Engineer: The target is cystatin-B from Neopterygii: MSLCGGTSDVKEANEKVQQICDNVKEHAEQKANKKFDVFQARSYKTQVVAGTNYFIKVHVGGDEHVHLRVHEQLPHAGGKLELSNIQTSKSHQDPVEYF

The starting nanobody, numbered sequentially like the target, is: QVQLQESGGGLVQAGGSLRLSCAASGNTSLITYMGWYRQAPGKERELVASINDEGAAEYADSVKGRFTISRDNAKNTVYLQMNSLKPEDTAVYYCAAFAIRIGPLSSYGNGIDVYWGQGTQVTVSS

Computed backbone of the complex, before any changes:
Amino acid sequence: MSLCGGTSDVKEANEKVQQICDNVKEHAEQKANKKFDVFQARSYKTQVVAGTNYFIKVHVGGDEHVHLRVHEQLPHAGGKLELSNIQTSKSHQDPVEYF
Amino acid sequence: QVQLQESGGGLVQAGGSLRLSCAASGNTSLITYMGWYRQAPGKERELVASINDEGAAEYADSVKGRFTISRDNAKNTVYLQMNSLKPEDTAVYYCAAFAIRIGPLSSYGNGIDVYWGQGTQVTVSS
Repeated sequence: MSLCGGTSDVKEANEKVQQICDNVKEHAEQKANKKFDVFQARSYKTQVVAGTNYFIKVHVGGDEHVHLRVHEQLPHAGGKLELSNIQTSKSHQDPVEYF
Repeated sequence: QVQLQESGGGLVQAGGSLRLSCAASGNTSLITYMGWYRQAPGKERELVASINDEGAAEYADSVKGRFTISRDNAKNTVYLQMNSLKPEDTAVYYCAAFAIRIGPLSSYGNGIDVYWGQGTQVTVSS
């Protein structure tokens, strides 16, 4: 089993991924200049970097989705979460990809 | 909400091996990284190795090639296999778990809680 850096397959969101989303929700709203009454993670991929990037598809109401890139620092660097990018105006059919 | 139980420390001669274990219990579903830190007398606690839930590992330069971290997600347990031990490796070894914090949101995500074990002594005699 390979444990080296790289990308994962798309996975269904779980409790941990939803909590990552909830932690960065206010920042996502600031970047999107919009309040999200619905903020439900659907799926995600990971990428091993210096830490971990999470690329998360989030349902925000109707067919509208946003994709988040959230970085978790390595433990050496403090282990904190940061929303590093957002893509808006996505649909349920847009696959989660790296960006 | 996470408790960590270390085991496997002890006294060993230089060149020998030890295997440390750390089992996590409580709200373990939110753990991302687990790892080992060590603190020698008179020194600051330093990261030895860490591993995330997908198996990506990092090591301090001083232990690379000698120590191996591994993780059993089903048991929420992390292991540190320590080979070719040196007197300089003598320290208290602490397990750490990094977990996504449940709670109020902030303007920018900062939501990781760190949990620590009680430590296990490793003594390497020459």

Where does it sit?

Analyst: All structures and binding effects here are computed rather than measured. The nanobody covers a target helix bearing Glu15, Lys16, Gln19 and Asn23, strand residues including Thr52 and Glu72, and the stretch from Leu74 to Leu81.

Engineer: Trial 1 changes the binder's isoleucine 102 to glycine and leucine 105 to glycine, both in CDR3. What happens?

Analyst: The pair is predicted to be harmless, with no gain, so the starting design remains the parent sequence. Binder position 102 only grazes target Gln19 either way. Losing Leu105's packing against target Asp22 seems to cost little.

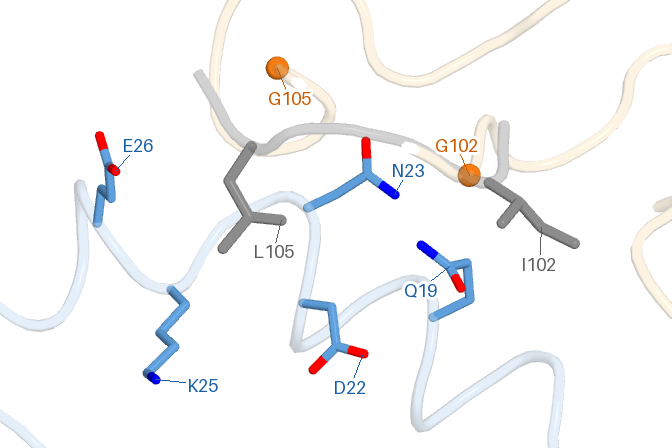
Isoleucine 102 to glycine and leucine 105 to glycine near target Gln19 and Asp22, with old side chains gray, new ones orange and target residues blue. Each close-up shows one of several predicted models, with close polar atoms joined by dashes; the text follows the consensus of the predictions, so the two can differ.

Engineer: Trial 2 combines tyrosine 33 to tryptophan, aspartate 53 to leucine, phenylalanine 98 to tryptophan and asparagine 110 to glycine.

Analyst: That is predicted to be very harmful. In CDR1, Trp33 loses tyrosine's contacts with target Thr52 and Glu72, while uncharged Leu53 in CDR2 forfeits the salt bridge to target Lys16. In CDR3, Trp98 keeps target Pro75 and Gly110 gains a backbone hydrogen bond with target Leu81, evidently without compensating.

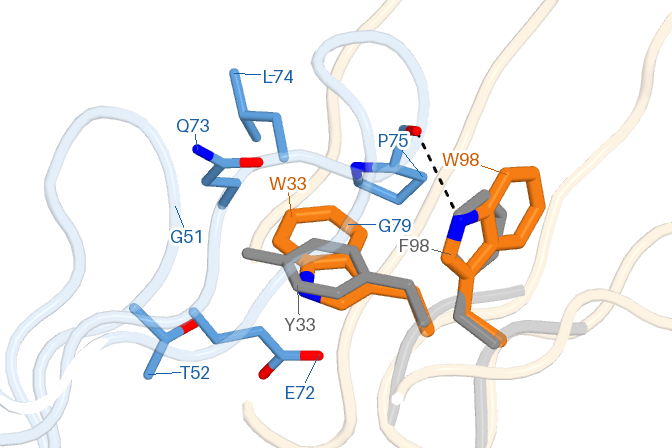
Tyrosine 33 to tryptophan and phenylalanine 98 to tryptophan near target Thr52, Glu72 and Pro75.

Engineer: What about trial 3, tyrosine 33 to aspartate and isoleucine 100 to leucine?

Analyst: The prediction is very harmful, with no reliable placement of the binder. Aspartate removes a ring lying against target Leu74 and Pro75 and may repel target Glu72. Leucine also reshapes a CDR3 side chain nestled against the target helix, so either could be responsible.

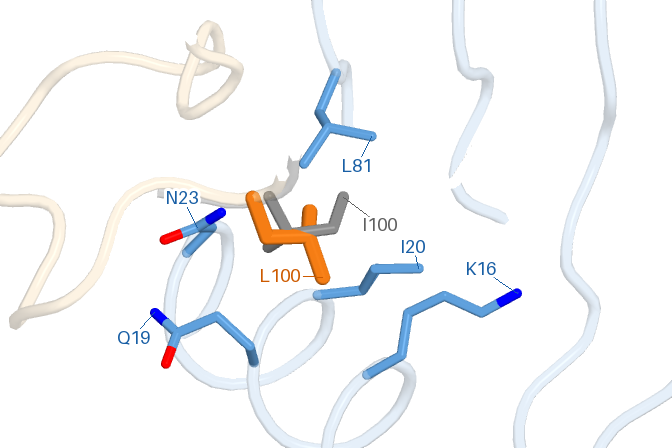
Isoleucine 100 to leucine beside target Lys16, Gln19, Ile20 and Leu81.

Engineer: Trial 4 takes threonine 32 to glutamine, serine 50 to glycine, serine 106 to asparagine and tyrosine 108 to histidine.

Analyst: These are predicted to be strongly harmful, and the complex becomes uncertain. Binder residues 106 and 108 have little or no target contact. Likelier causes are losing Thr32's hydrogen bond to target Glu72 or Ser50's packing against target Pro75.

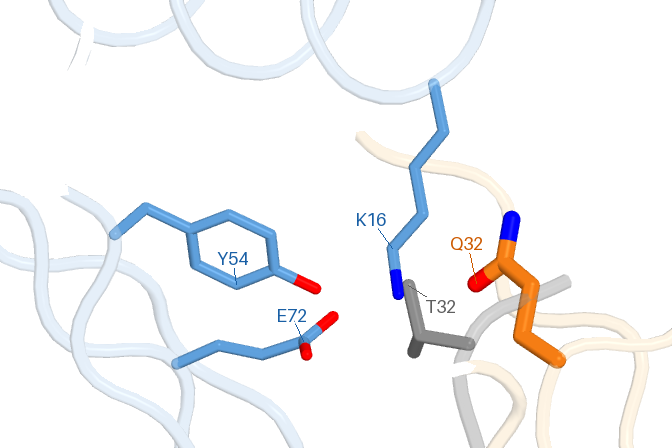
Threonine 32 to glutamine near target Lys16, Tyr54 and Glu72.

Engineer: And trial 5, glutamate 54 to methionine with phenylalanine 98 to tryptophan?

Analyst: Together they are predicted to be helpful, and this becomes the parent sequence. Met54 in CDR2 still rests on target Thr46 but gives up the hydrogen bond there and a salt bridge to target Lys11. Trp98 keeps target Pro75 and leaves Gly79. Its broader ring may suit proline, but the contacts don't explain the gain.

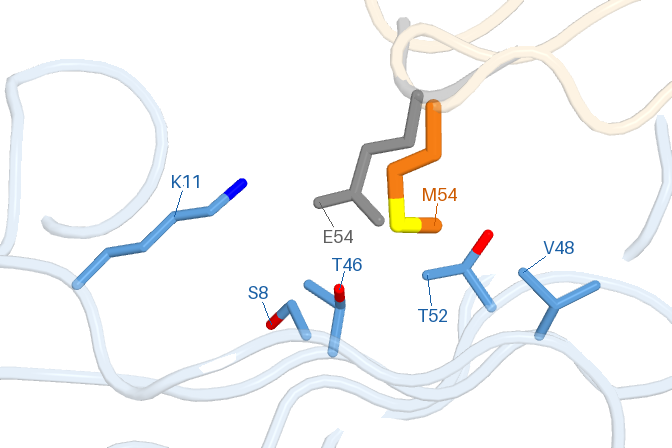
Glutamate 54 to methionine near target Lys11, Thr46 and Val48.

Engineer: Trial 6 has isoleucine 31 to glutamate, threonine 32 to arginine, serine 50 to tryptophan and glutamate 58 to tyrosine.

Analyst: This set is predicted to be very harmful, leaving no dependable structure. Arginine could in principle pair with target Glu72, but it is far longer than threonine. Tryptophan may likewise crowd the space beside target Pro75.

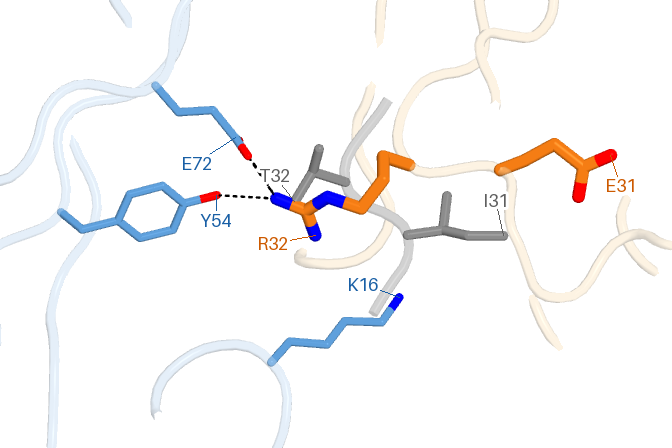
Threonine 32 to arginine and isoleucine 31 to glutamate near target Lys16 and Glu72.

Engineer: How does trial 7 fare, with methionine 54 to glutamate and aspartate 113 to asparagine?

Analyst: It is predicted to be harmless, and the parent sequence stays. Glu54 recovers the salt bridge to target Lys11, while binder position 113 has no lasting contact either way. This suggests that Trp98 accounts for more of the earlier gain than Met54.

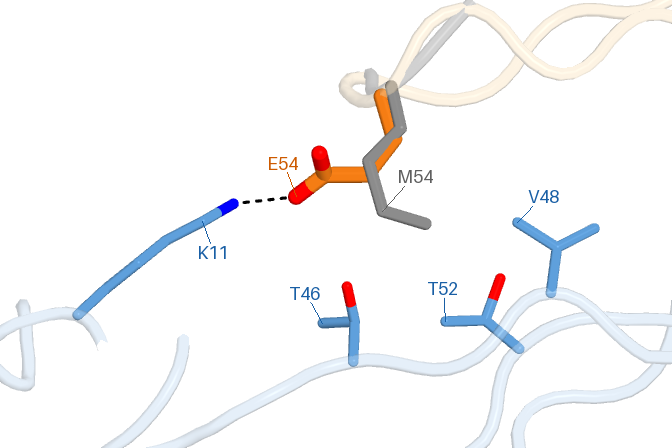
Methionine 54 to glutamate near target Lys11 and Thr46.

Engineer: Trial 8 brings isoleucine 31 to leucine, threonine 32 to proline and isoleucine 112 to leucine.

Analyst: The outcome is predicted to be severely harmful, with the binder's position unresolved. Proline lacks threonine's hydroxyl for target Glu72 and may distort CDR1. Leucine could also disturb the fit of Ile112, in CDR3, against target Gly79, Lys80 and Leu81.

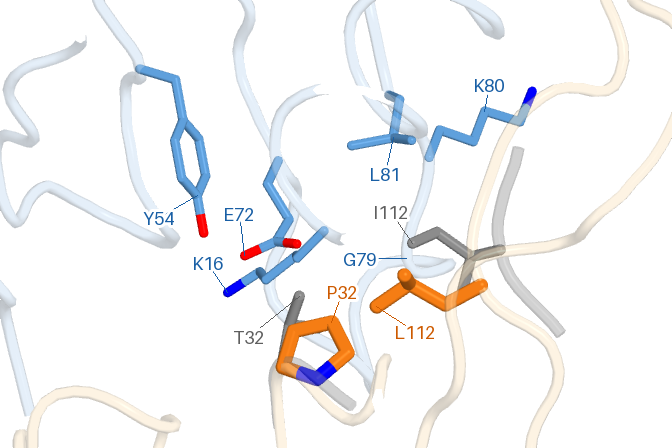
Isoleucine 112 to leucine and threonine 32 to proline near target Glu72, Lys80 and Leu81.

Engineer: In trial 9 we have serine 29 to histidine, tyrosine 33 to phenylalanine, leucine 105 to proline and asparagine 110 to serine.

Analyst: The combination is predicted to be helpful and becomes the parent sequence. His29 in CDR1 keeps the hydrogen bond to target Glu15 and adds packing. Phe33 loses the bond to target Thr52 but still covers Glu72, Leu74 and Pro75, so the ring seems to matter more than the hydroxyl. Pro105 stays peripheral, and Ser110 preserves a backbone bond with target Leu81. No mutation can take sole credit.

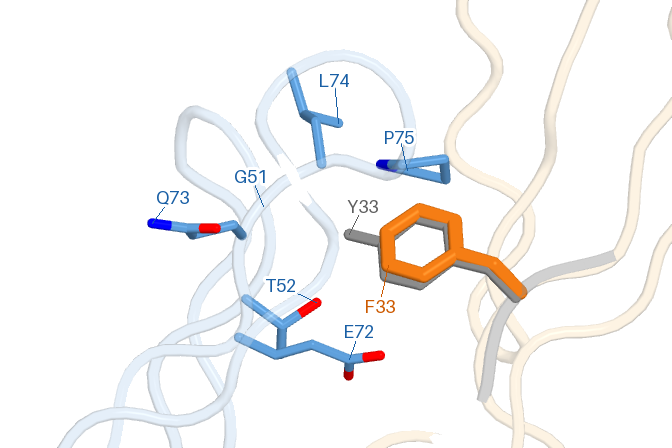
Tyrosine 33 to phenylalanine among target Thr52, Glu72, Leu74 and Pro75.

Engineer: What do serine 110 to aspartate and isoleucine 112 to lysine do in trial 10?

Analyst: They are predicted to be very harmful. Lys112 gains a salt bridge to target Glu72 and a hydrogen bond to Gly79's backbone, but both mutated residues stop packing against target Lys80. The new bonds may not repay the cost of pulling charges out of water.

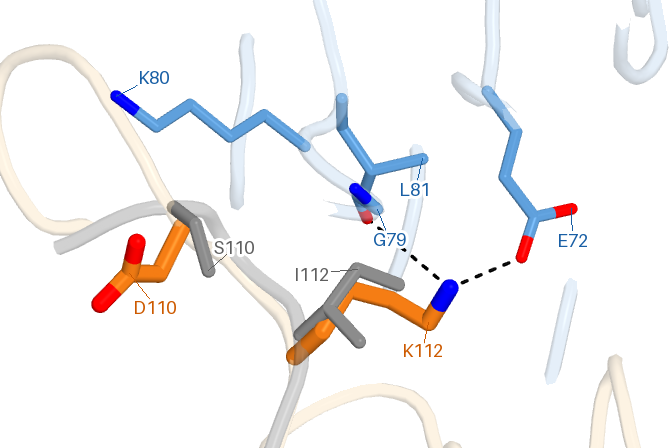
Isoleucine 112 to lysine and serine 110 to aspartate near target Glu72, Gly79, Lys80 and Leu81.

Engineer: Trial 11 is leucine 30 to aspartate, threonine 32 to asparagine and serine 50 to glycine.

Analyst: That is predicted to be strongly harmful, and no trustworthy complex emerges. Aspartate removes Leu30's hydrophobic contact with target Lys16, and asparagine may not reproduce threonine's fit at target Glu72.

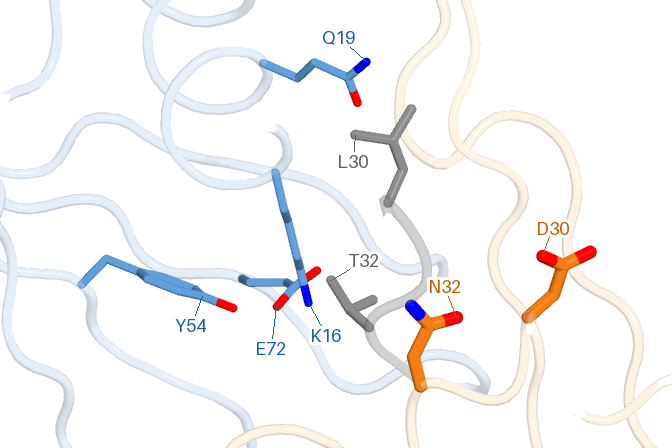
Threonine 32 to asparagine and leucine 30 to aspartate near target Lys16 and Glu72.

Engineer: And leucine 30 to glutamate, aspartate 53 to tyrosine and arginine 101 to histidine, in trial 12?

Analyst: They are predicted to be very harmful, again without a reliable placement. Target Lys16 has both Leu30's packing and Asp53's salt bridge in the parent sequence, and replacing both partners plausibly undermines the site.

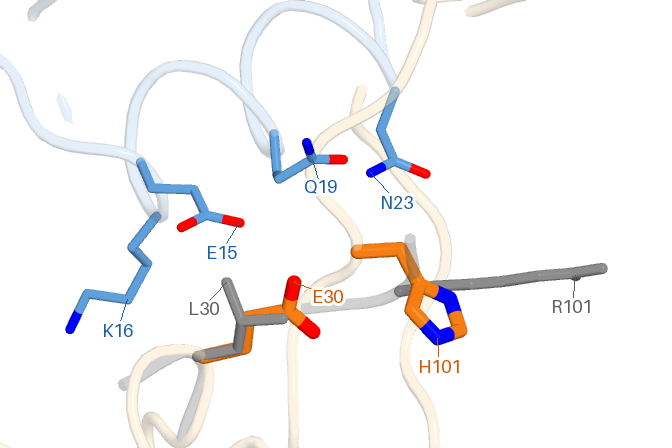
Leucine 30 to glutamate and arginine 101 to histidine near target Lys16 and Asn23, with the variant overlaid on the earlier design's pose.

Engineer: Trial 13 pairs isoleucine 100 to leucine with serine 110 to asparagine.

Analyst: The pair is predicted to be very harmful. Both retain their contacts, although binder Leu30 slips off target Lys16 and binder Ile112 off target Glu72. Earlier parent sequences carry Asn110, so I suspect that leucine's different branching shifts the fit.

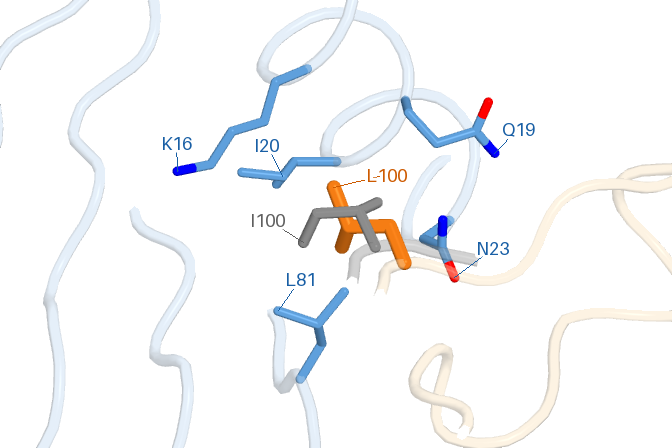
Isoleucine 100 to leucine against target Lys16, Gln19, Ile20 and Leu81.

Engineer: What about trial 14, leucine 30 to methionine and isoleucine 31 to glutamate?

Analyst: It is predicted to be harmful. Met30 reaches target Glu15 and Gln19 as well as Lys16, and Glu31 makes a backbone hydrogen bond to that lysine. These added contacts leave the decline unexplained.

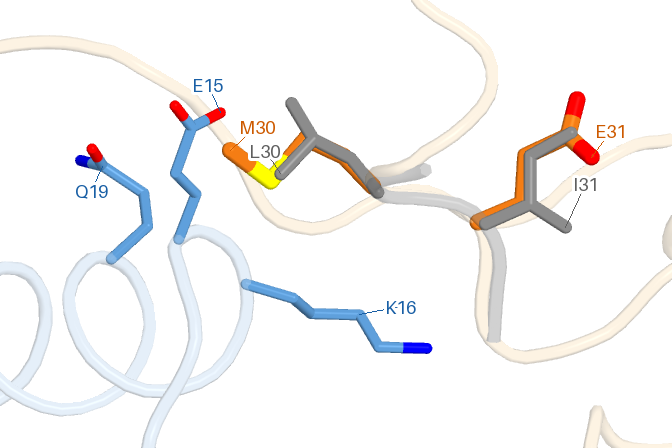
Leucine 30 to methionine and isoleucine 31 to glutamate beside target Glu15, Lys16 and Gln19.

Engineer: Trial 15 changes alanine 56 to threonine, arginine 101 to histidine and proline 105 to asparagine.

Analyst: These are predicted to be harmless but aren't carried forward. Thr56 in CDR2 still touches target Val48, and Asn105 loses only glancing contacts. His101 keeps the bond to target Asn23, which uses the binder's backbone and so may tolerate different side chains.

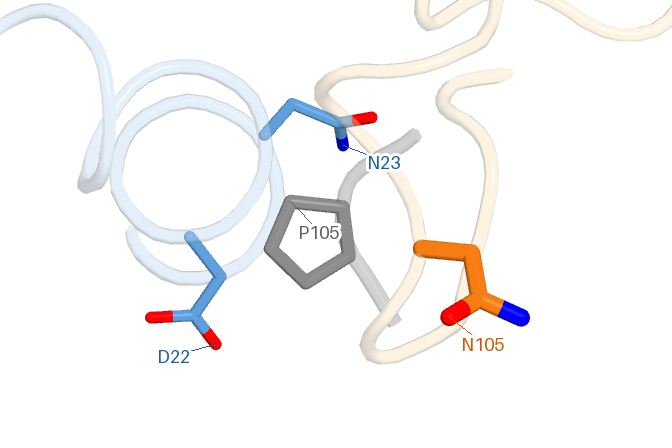
Proline 105 to asparagine near target Asp22 and Asn23.

Engineer: How about phenylalanine 33 to asparagine and glycine 111 to isoleucine, in trial 16?

Analyst: The prediction is severely harmful, with the binding geometry in doubt. Small, polar asparagine probably cannot replace the ring against target Leu74 and Pro75. Isoleucine may also strain CDR3 near target Leu81.

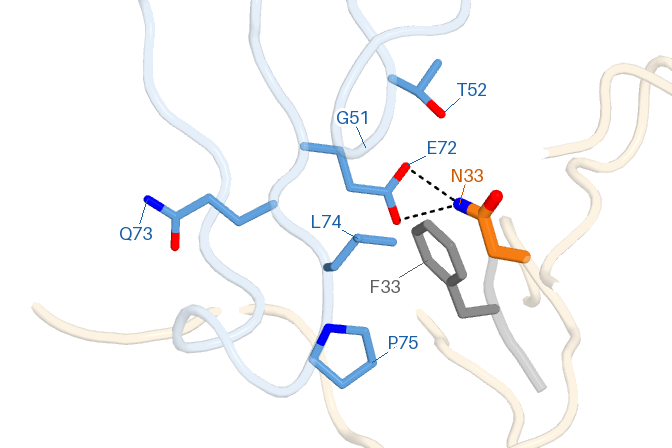
Phenylalanine 33 to asparagine near target Glu72, Leu74 and Pro75.

Engineer: Trial 17 makes asparagine 52 to serine, glutamate 58 to tyrosine and isoleucine 100 to valine.

Analyst: This is predicted to be helpful and becomes the parent sequence. In CDR2, Ser52 sheds only faint contacts, while Tyr58 spans target Leu74 and His76, a surface that plausibly suits a ring. Val100 loses target Leu81 but holds the helix, retaining isoleucine's branching near the backbone. Their individual shares are unknown.

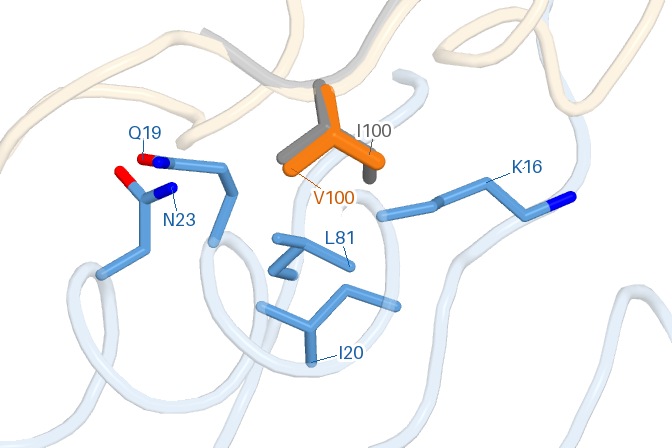
Isoleucine 100 to valine beside target Lys16, Gln19, Ile20 and Leu81.

Engineer: Trial 18 combines phenylalanine 33 to tyrosine, valine 100 to isoleucine, proline 105 to alanine and glycine 111 to leucine.

Analyst: They are predicted to be harmful. Tyr33 regains the hydrogen bond to target Thr52 but leaves Gly51, and Ile100 adds no new partner. Leu111 engages target Asn23 and Leu81, while Ala105 loses proline's packing on Asn23. Swapping out glycine and proline may alter CDR3's shape, though the cause isn't isolated.

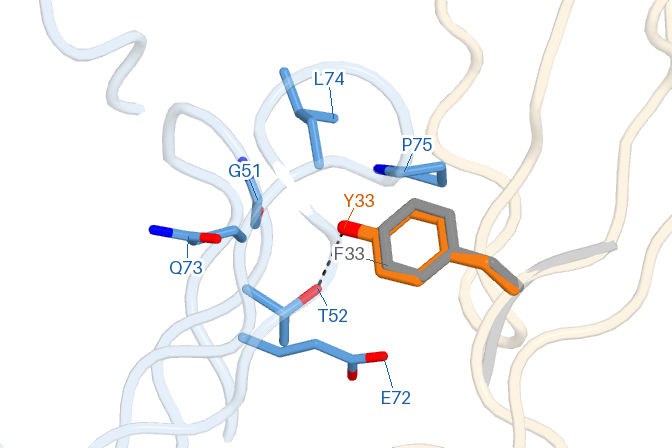
Phenylalanine 33 to tyrosine near target Gly51, Thr52 and Pro75.

Engineer: Which design comes out best?

Analyst: The one from trial 17, which also carries the mutations from trials 5 and 9. It is predicted to be far better than the start, with a confidently modelled interface: QVQLQESGGGLVQAGGSLRLSCAASGNTHLITFMGWYRQAPGKERELVASISDMGAAYYADSVKGRFTISRDNAKNTVYLQMNSLKPEDTAVYYCAAWAVRIGPPSSYGSGIDVYWGQGTQVTVSS

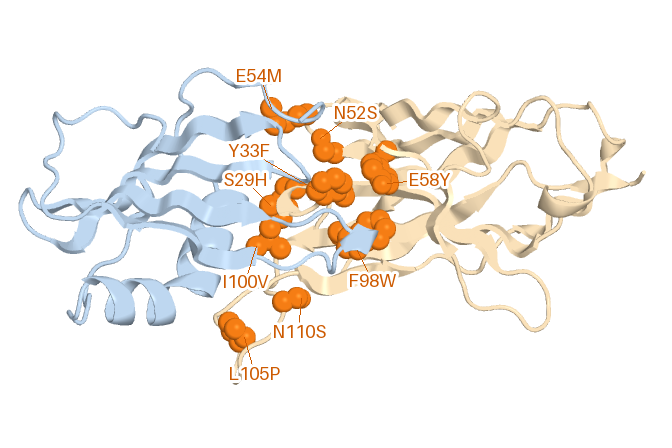
The final complex, with the target pale blue, the binder pale orange and side chains that differ from the start as orange spheres.

Engineer: What does this target want from a binder?

Analyst: The predictions favor aromatic residues around target Leu74, Pro75 and His76, supplied by binder Phe33, Tyr58 and Trp98. Along the target helix, they favor binder His29 at Glu15, binder Leu30 and Asp53 at Lys16, and valine or isoleucine at position 100. Binder Thr32 suits target Glu72, while binder Ile112 and the backbone of residue 110 hold target Leu81. Positions 54, 101 and 105 look more forgiving.

They disfavor replacing Thr32, small polar residues at 33, leucine at 100, and charges at 30, 110 or 112, although each of these appears only alongside other mutations. Preserving a close fit seems to matter more than adding salt bridges or hydrogen bonds.